# Interface edits in a nanobody designed against HypC

The starting design is a 119-residue nanobody modelled against a helix and neighbouring strands of the hydrogenase expression/formation protein HypC.

Target sequence: MCLGIPMLVRAVDDSHALCHGRGETRRISLALIEPPPPGSWVLVHLDTARAVLDPAEAAAIDAALDALEAAMTGTPLPDPADDPPPTLPPHLRERLQ

Starting design: QLQLVESGGGLVQPGGSLRLSCEASGFPFDALLKYWYRQAPGKQRELVAFIVRFGLAMYADSVKGRFTISRDNAKNTVYLQMNSLRPEDTAIYYCVTSPLEDGETVRYWGKGTPVTVSS

The predicted pose of the binder on its target:
Amino acid sequence: MCLGIPMLVRAVDDSHALCHGRGETRRISLALIEPPPPGSWVLVHLDTARAVLDPAEAAAIDAALDALEAAMTGTPLPDPADDPPPTLPPHLRERLQ
Amino acid sequence: QLQLVESGGGLVQPGGSLRLSCEASGFPFDALLKYWYRQAPGKQRELVAFIVRFGLAMYADSVKGRFTISRDNAKNTVYLQMNSLRPEDTAIYYCVTSPLEDGETVRYWGKGTPVTVSS
């Protein structure tokens, strides 16, 4: 099953983009979206750009993919979530209403 | 205020199915990144599945083909359909969200819903 990965658009022609992400450079179809300018992030699945991403979205998806890879390899990642165990999200705890 | 309410956990025999639900409120649902994590007794928390705002779902290898994450934007609810359950799926399952401006470095956790798979 192929993962959706965020990739940075490096160059664009009418139908394809040269994209880089997660250590790969690939030629990506733009058939499903309006071609974005170079410097845009796109979500790539099955060698096709599915959406333009905000940089924050791209970073969040990359971090989630890293977490999935850590589970597959058995390599622990530092937990980026609050630890010890959360019973209530921190901002809700601080400002309970 | 972001609030997450999980439900649907319980005791089930191996090979059975459960559907977990998580209703999110207090933040625009479309602007939330949505995840299911689990923590088995004596183990670290692990990401099980997540879904991007465009509906593409991604899974840990340990659950691929058995679990399905989905969402219903009209009900502000994210789901985890768990099929072909195994004893090693026994864990507390957490609905987790991250507002887009916070990224994955700040994640908001539900209280958790326990799932026990035993014969």

Numbering is sequential along each chain. Binder L33, L47, F50 and V52 cover the helix's nonpolar face, formed by target A60, I61, A64, L65, A67 and L68. In CDR2, binder R53 forms a salt bridge with target E57, while binder F54, L56 and M58 reach the strands and N-terminal loop.

All structures are predicted, and every effect reflects a computed assessment of the interface rather than a measurement. Each candidate derives from the template, the best design so far.

## R53V/E104Q

Binder R53 pairs with target E57, whereas E104 in CDR3 has no steady partner. The edits are predicted to impair binding. No reliable pose emerges, possibly because valine cannot replace the salt bridge.

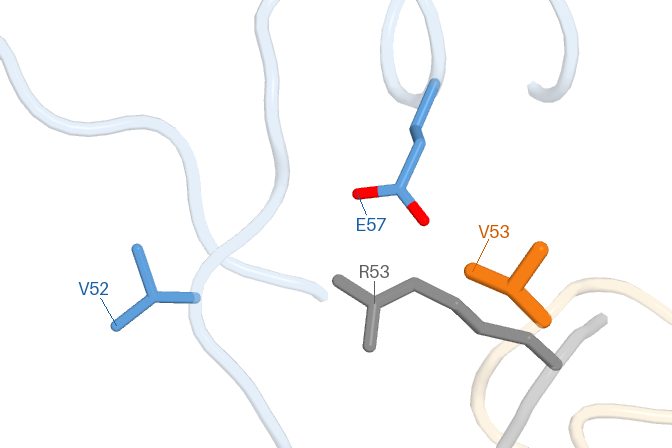
R53V laid onto the template pose near target V52 and E57, with the old side chain gray, the new orange and target residues blue. Each close-up shows one of several predicted models, with close polar atoms joined by dashes; the discussion ignores those that don't recur across predictions.

## V52N/L56I

In CDR2, V52 touches target I61, and L56 touches target L43 and H45. Predicted affinity falls. The binder's placement is uncertain; asparagine may be too polar here, although neither edit is tested alone.

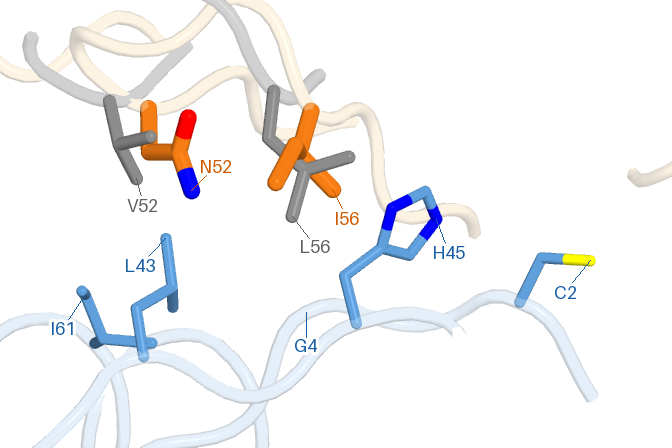
V52N/L56I with target C2, G4, L43, H45 and I61.

## F54N/S98L

Binder F54 rests on target A51, while S98 in CDR3 lacks a consistent contact. This pair is expected to hurt. It yields no dependable pose, perhaps because a small amide replaces a broad hydrophobic ring.

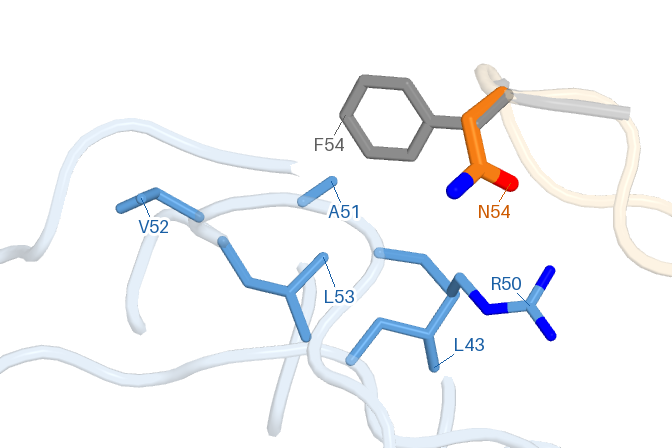
F54N on the template pose, beside target L43 and R50 through L53.

## L32I/R107K

L32 in CDR1 has no steady contact, and R107 in CDR3 grazes target P80. Predicted binding is much stronger, and this candidate becomes the template. In a shifted pose, I32 meets target E57, K107 brushes target P86, and binder L33 gains target I61. Isoleucine's branching may seat CDR1 better on the helix, but either edit could contribute.

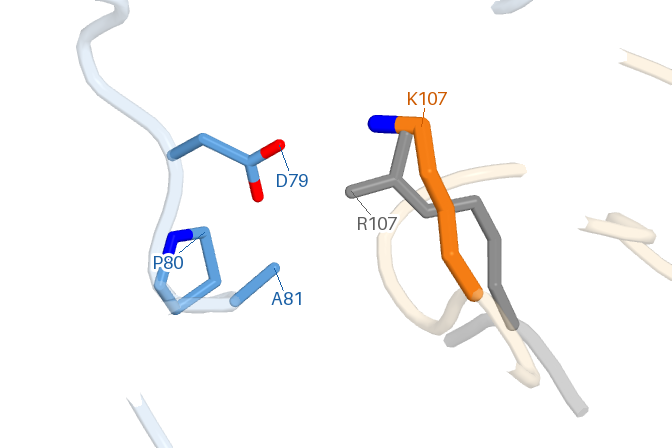
R107K with target D79, P80 and A81.

## I32K/R53I

Binder I32 and R53 both lie against target E57. The modelled interaction gets much weaker, with no trustworthy pose. A positive charge at position 32 apparently cannot compensate for losing both the isoleucine and the arginine.

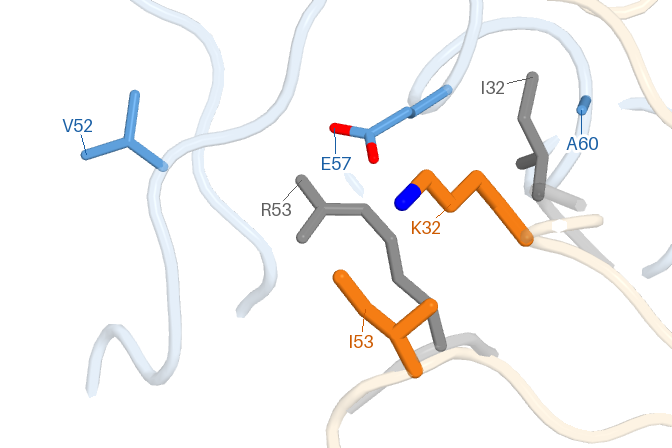
I32K/R53I on the template pose, near target V52, E57 and A60.

## P28Y/K107F

P28 in CDR1 has no regular partner, and binder K107 only skims target P86. Predicted affinity falls sharply. The pose is unresolved, and these sparse contacts do not explain the loss.

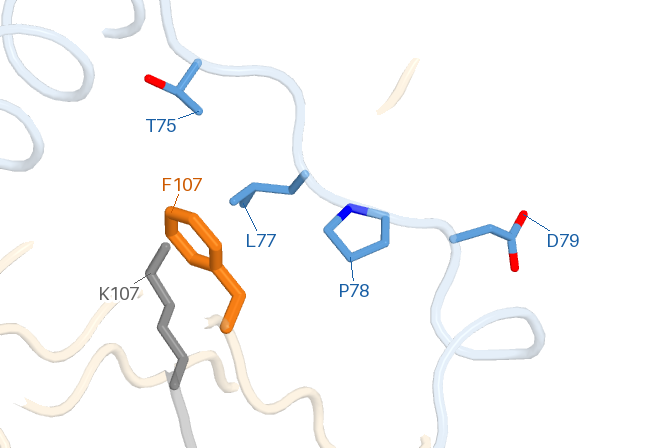
K107F with target T75, L77, P78 and D79.

## M58R/E101Y

Binder M58 lies against target L3 and G4, and E101 in CDR3 hydrogen-bonds to target H91. The edits are expected to hurt considerably. No clear pose results, plausibly because a charge enters a nonpolar patch while the hydrogen-bonding carboxylate disappears.

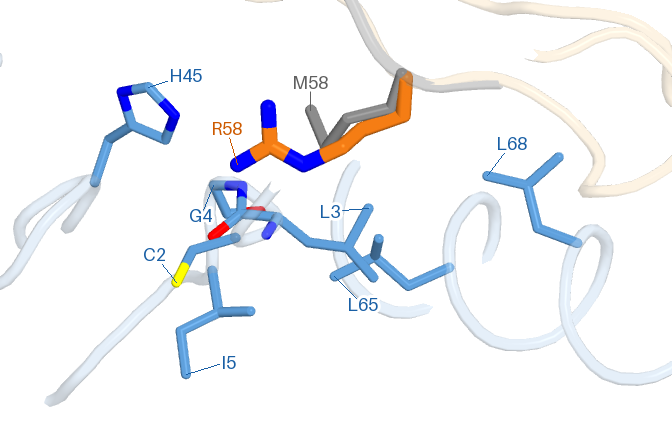
M58R on the template pose, near target L3, G4, L65 and L68.

## S98E

Binder S98 makes no lasting target contact. This single edit is predicted to improve binding and is carried forward. E98 just reaches target A60, and framework W109 gains target P85. With so little direct contact, the benefit may come from how CDR3 is held.

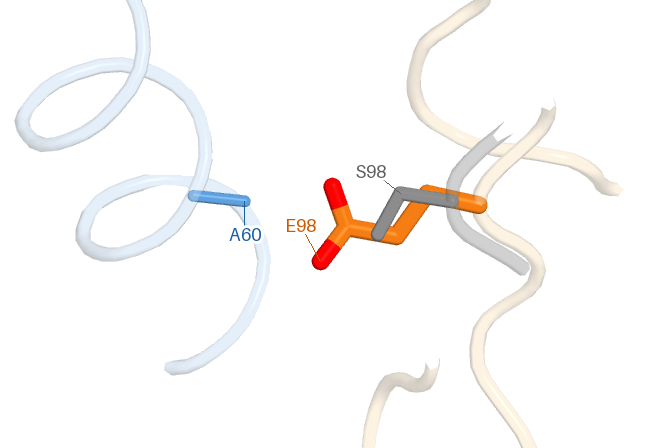
S98E beside target A60.

## L100N/Y108I

In CDR3, L100 contacts target D54, and Y108 contacts target P90 and H91. Predicted binding is far weaker. The pose moves: N100 only grazes target D54 and A56, and I108 has no steady partner. Binder F54 and W109 also lose target L53 and P85, respectively. Reduced CDR3 packing probably loosens the wider interface.

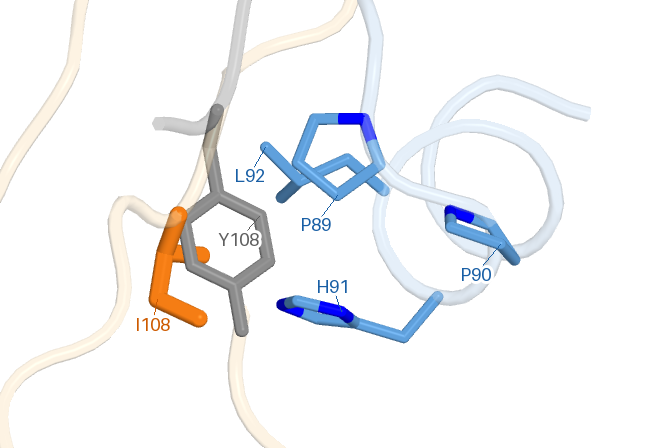
Y108I with target P89, P90, H91 and L92.

## I32L/R53S

Both original binder residues touch target E57, R53 through its salt bridge. The pair is predicted to impair binding severely. No convincing pose remains, consistent with serine lacking arginine's reach and charge, though restoring leucine may also matter.

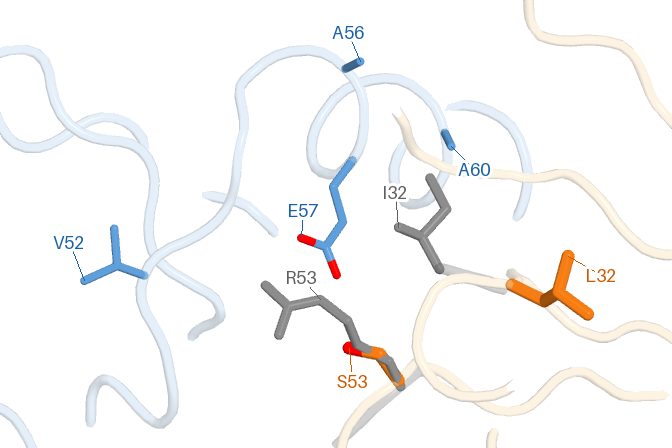
I32L/R53S on the template pose, near target V52, A56, E57 and A60.

## R53E/M58L

Binder R53 pairs with target E57, and binder M58 covers target L3 and G4. Predicted affinity falls steeply, leaving the placement uncertain. Glutamate probably repels target E57, and leucine may fit the loop less well than flexible methionine.

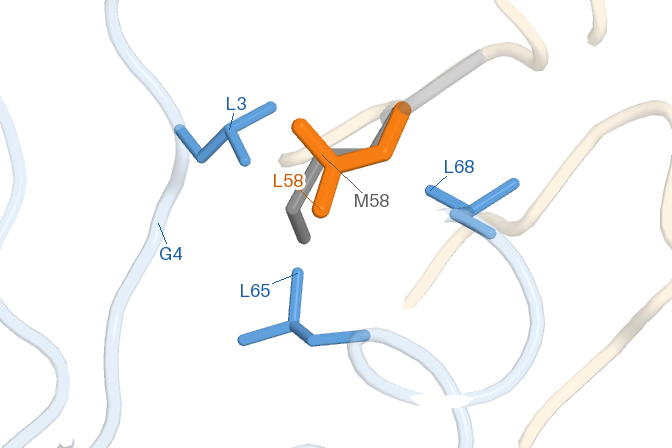
M58L on the template pose, with target L3, G4, L65 and L68.

## G103L

G103 in CDR3 lightly touches target A56. On its own, the edit makes the modelled interaction much weaker. There is no reliable pose; leucine may crowd the helix or prevent a backbone shape that glycine allows.

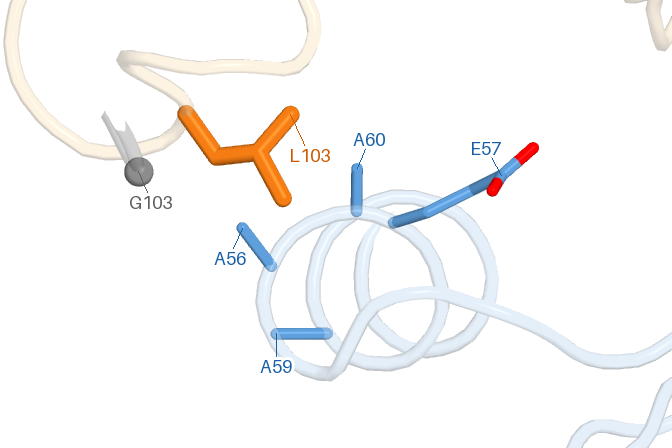
G103L on the template pose, near target A56, E57, A59 and A60.

## I32L/L56F

Binder I32 sits against target E57, and binder L56 against target H45. The combination is expected to hurt greatly. L32 loses steady contact, while F56 spreads over target G4, L43 and H45.

As the pose shifts, binder R53 adds a salt bridge to target D54 and a backbone hydrogen bond to target E57, and binder F50 trades target L65 for I61. Binder L33 and L100 lose target I61 and D54, respectively. The new contacts seemingly fail to offset the disturbed packing.

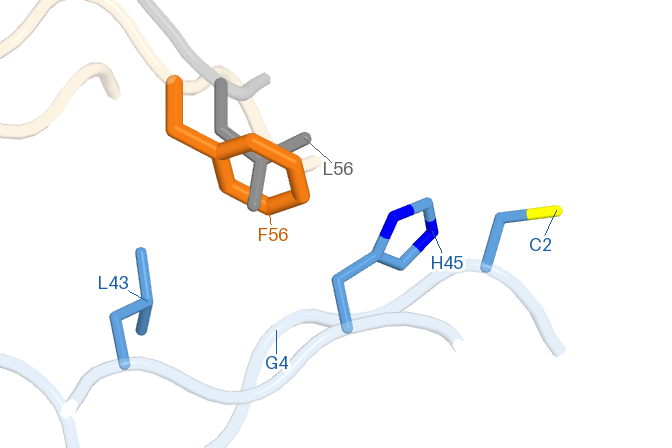
L56F with target C2, G4, L43 and H45.

## V52T/L56I

Binder V52 touches target I61, and binder L56 touches target H45. Predicted affinity rises, and both edits join the template. The pose adjusts so that T52 meets target L43, I56 spans target L43, H45 and R50, and framework R45 forms a salt bridge with target D83.

L56I also appeared in the unfavorable V52N pair. Threonine may therefore suit position 52 better by keeping valine's branched shape, although the templates differ.

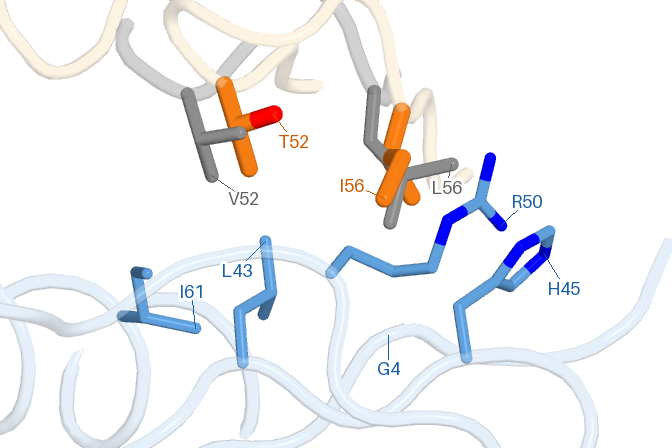
V52T/L56I with target G4, L43, H45, R50 and I61.

## I56E

Binder I56 lies across target L43, H45 and R50. With glutamate, predicted binding is far weaker and no pose is dependable. Despite the nearby target arginine, this site appears to need nonpolar packing more than a negative charge.

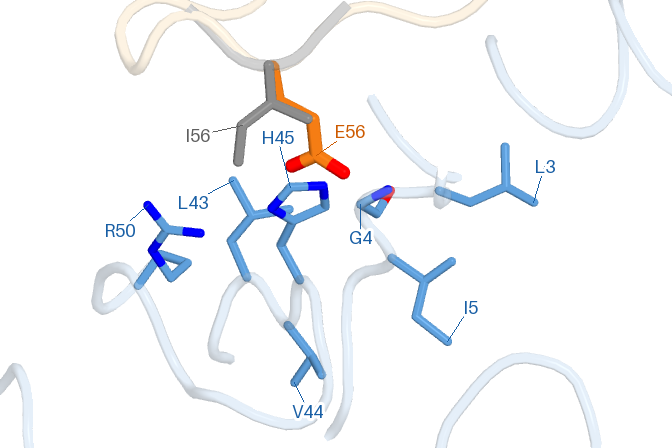
I56E on the template pose, near target G4, L43, H45 and R50.

## M58L/K107M

Binder M58 contacts target L3 and G4, while binder K107 now has no steady partner. The edits are predicted to impair binding markedly. The pose is unresolved, as with the earlier M58 replacements, suggesting a preference for methionine without isolating it.

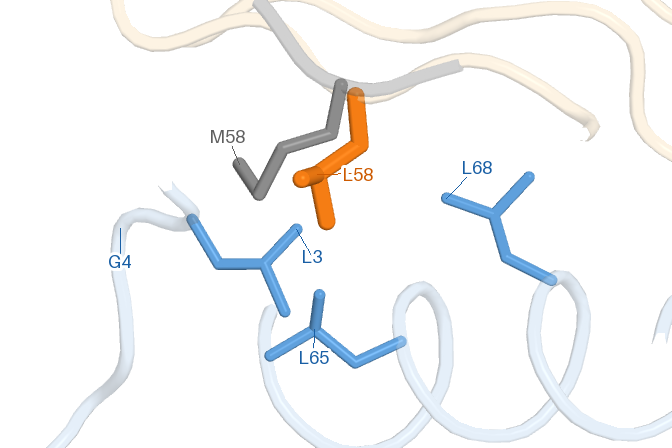
M58L overlaid on the template pose, beside target L3, G4, L65 and L68.

## F50W/R53Y

Binder F50 nestles among target A64, L65 and L68, and binder R53 pairs with target E57. The modelled interaction weakens greatly, with no credible pose. Tryptophan may be too bulky for the helix face, and tyrosine cannot sustain the salt bridge.

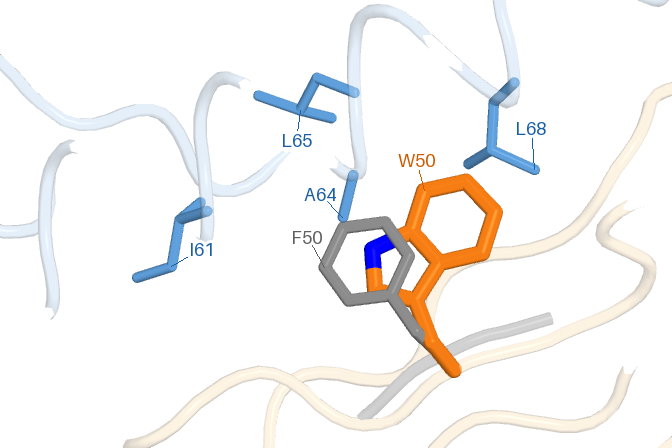
F50W on the template pose, with target I61, A64, L65 and L68.

## F50M/Y108W

Binder F50 covers target A64, L65 and L68, while binder Y108 now rests on target T87 and L88. Predicted binding is weaker. M50 keeps target A64 and L68 but loses L65. W108 extends along target P86 through P89, and binder E101 gains target L92. Extra loop contact may not repay poorer helix packing.

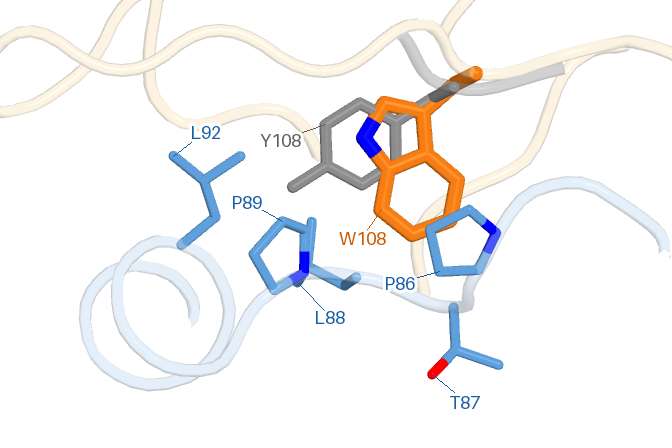
Y108W with target P86 through P89 and L92.

## The final design and what HypC favors

The best design carries L32I/V52T/L56I/S98E/R107K. Its interface is confidently modelled, and its predicted binding is much stronger than that of the starting design.

Final sequence: QLQLVESGGGLVQPGGSLRLSCEASGFPFDAILKYWYRQAPGKQRELVAFITRFGIAMYADSVKGRFTISRDNAKNTVYLQMNSLRPEDTAIYYCVTEPLEDGETVKYWGKGTPVTVSS

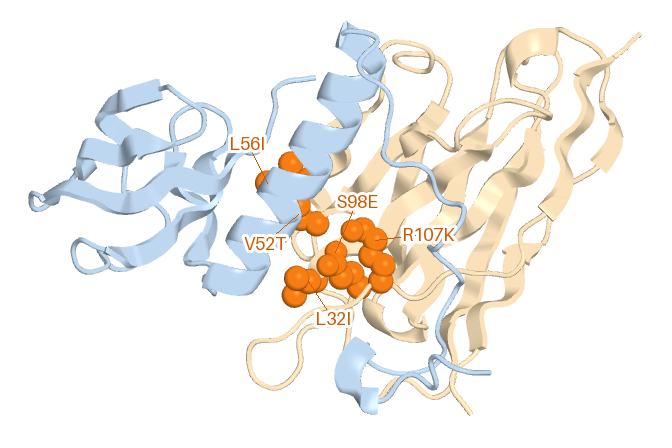
The final complex, with the target pale blue, the binder pale orange and side chains that differ from the start as orange spheres.

The predictions favor hydrophobic coverage of the target helix by binder L33, L47 and F50, with I32 and positively charged R53 meeting target E57. Against the strands, they favor small, branched T52, aromatic F54 and aliphatic I56 on the binder, with flexible M58 over target L3 and G4.

In CDR3, the preferred combination is glutamate at 98, leucine at 100, glycine at 103 and an aromatic residue at 108. Binder Y108, R45 and W109 engage the target's proline-rich loop.

The clearest things to avoid, from single edits, are negative charge at binder position 56 and bulk at 103. Paired edits argue more tentatively against replacing binder I32, F50, R53 or M58, or giving up helix packing for additional contacts elsewhere.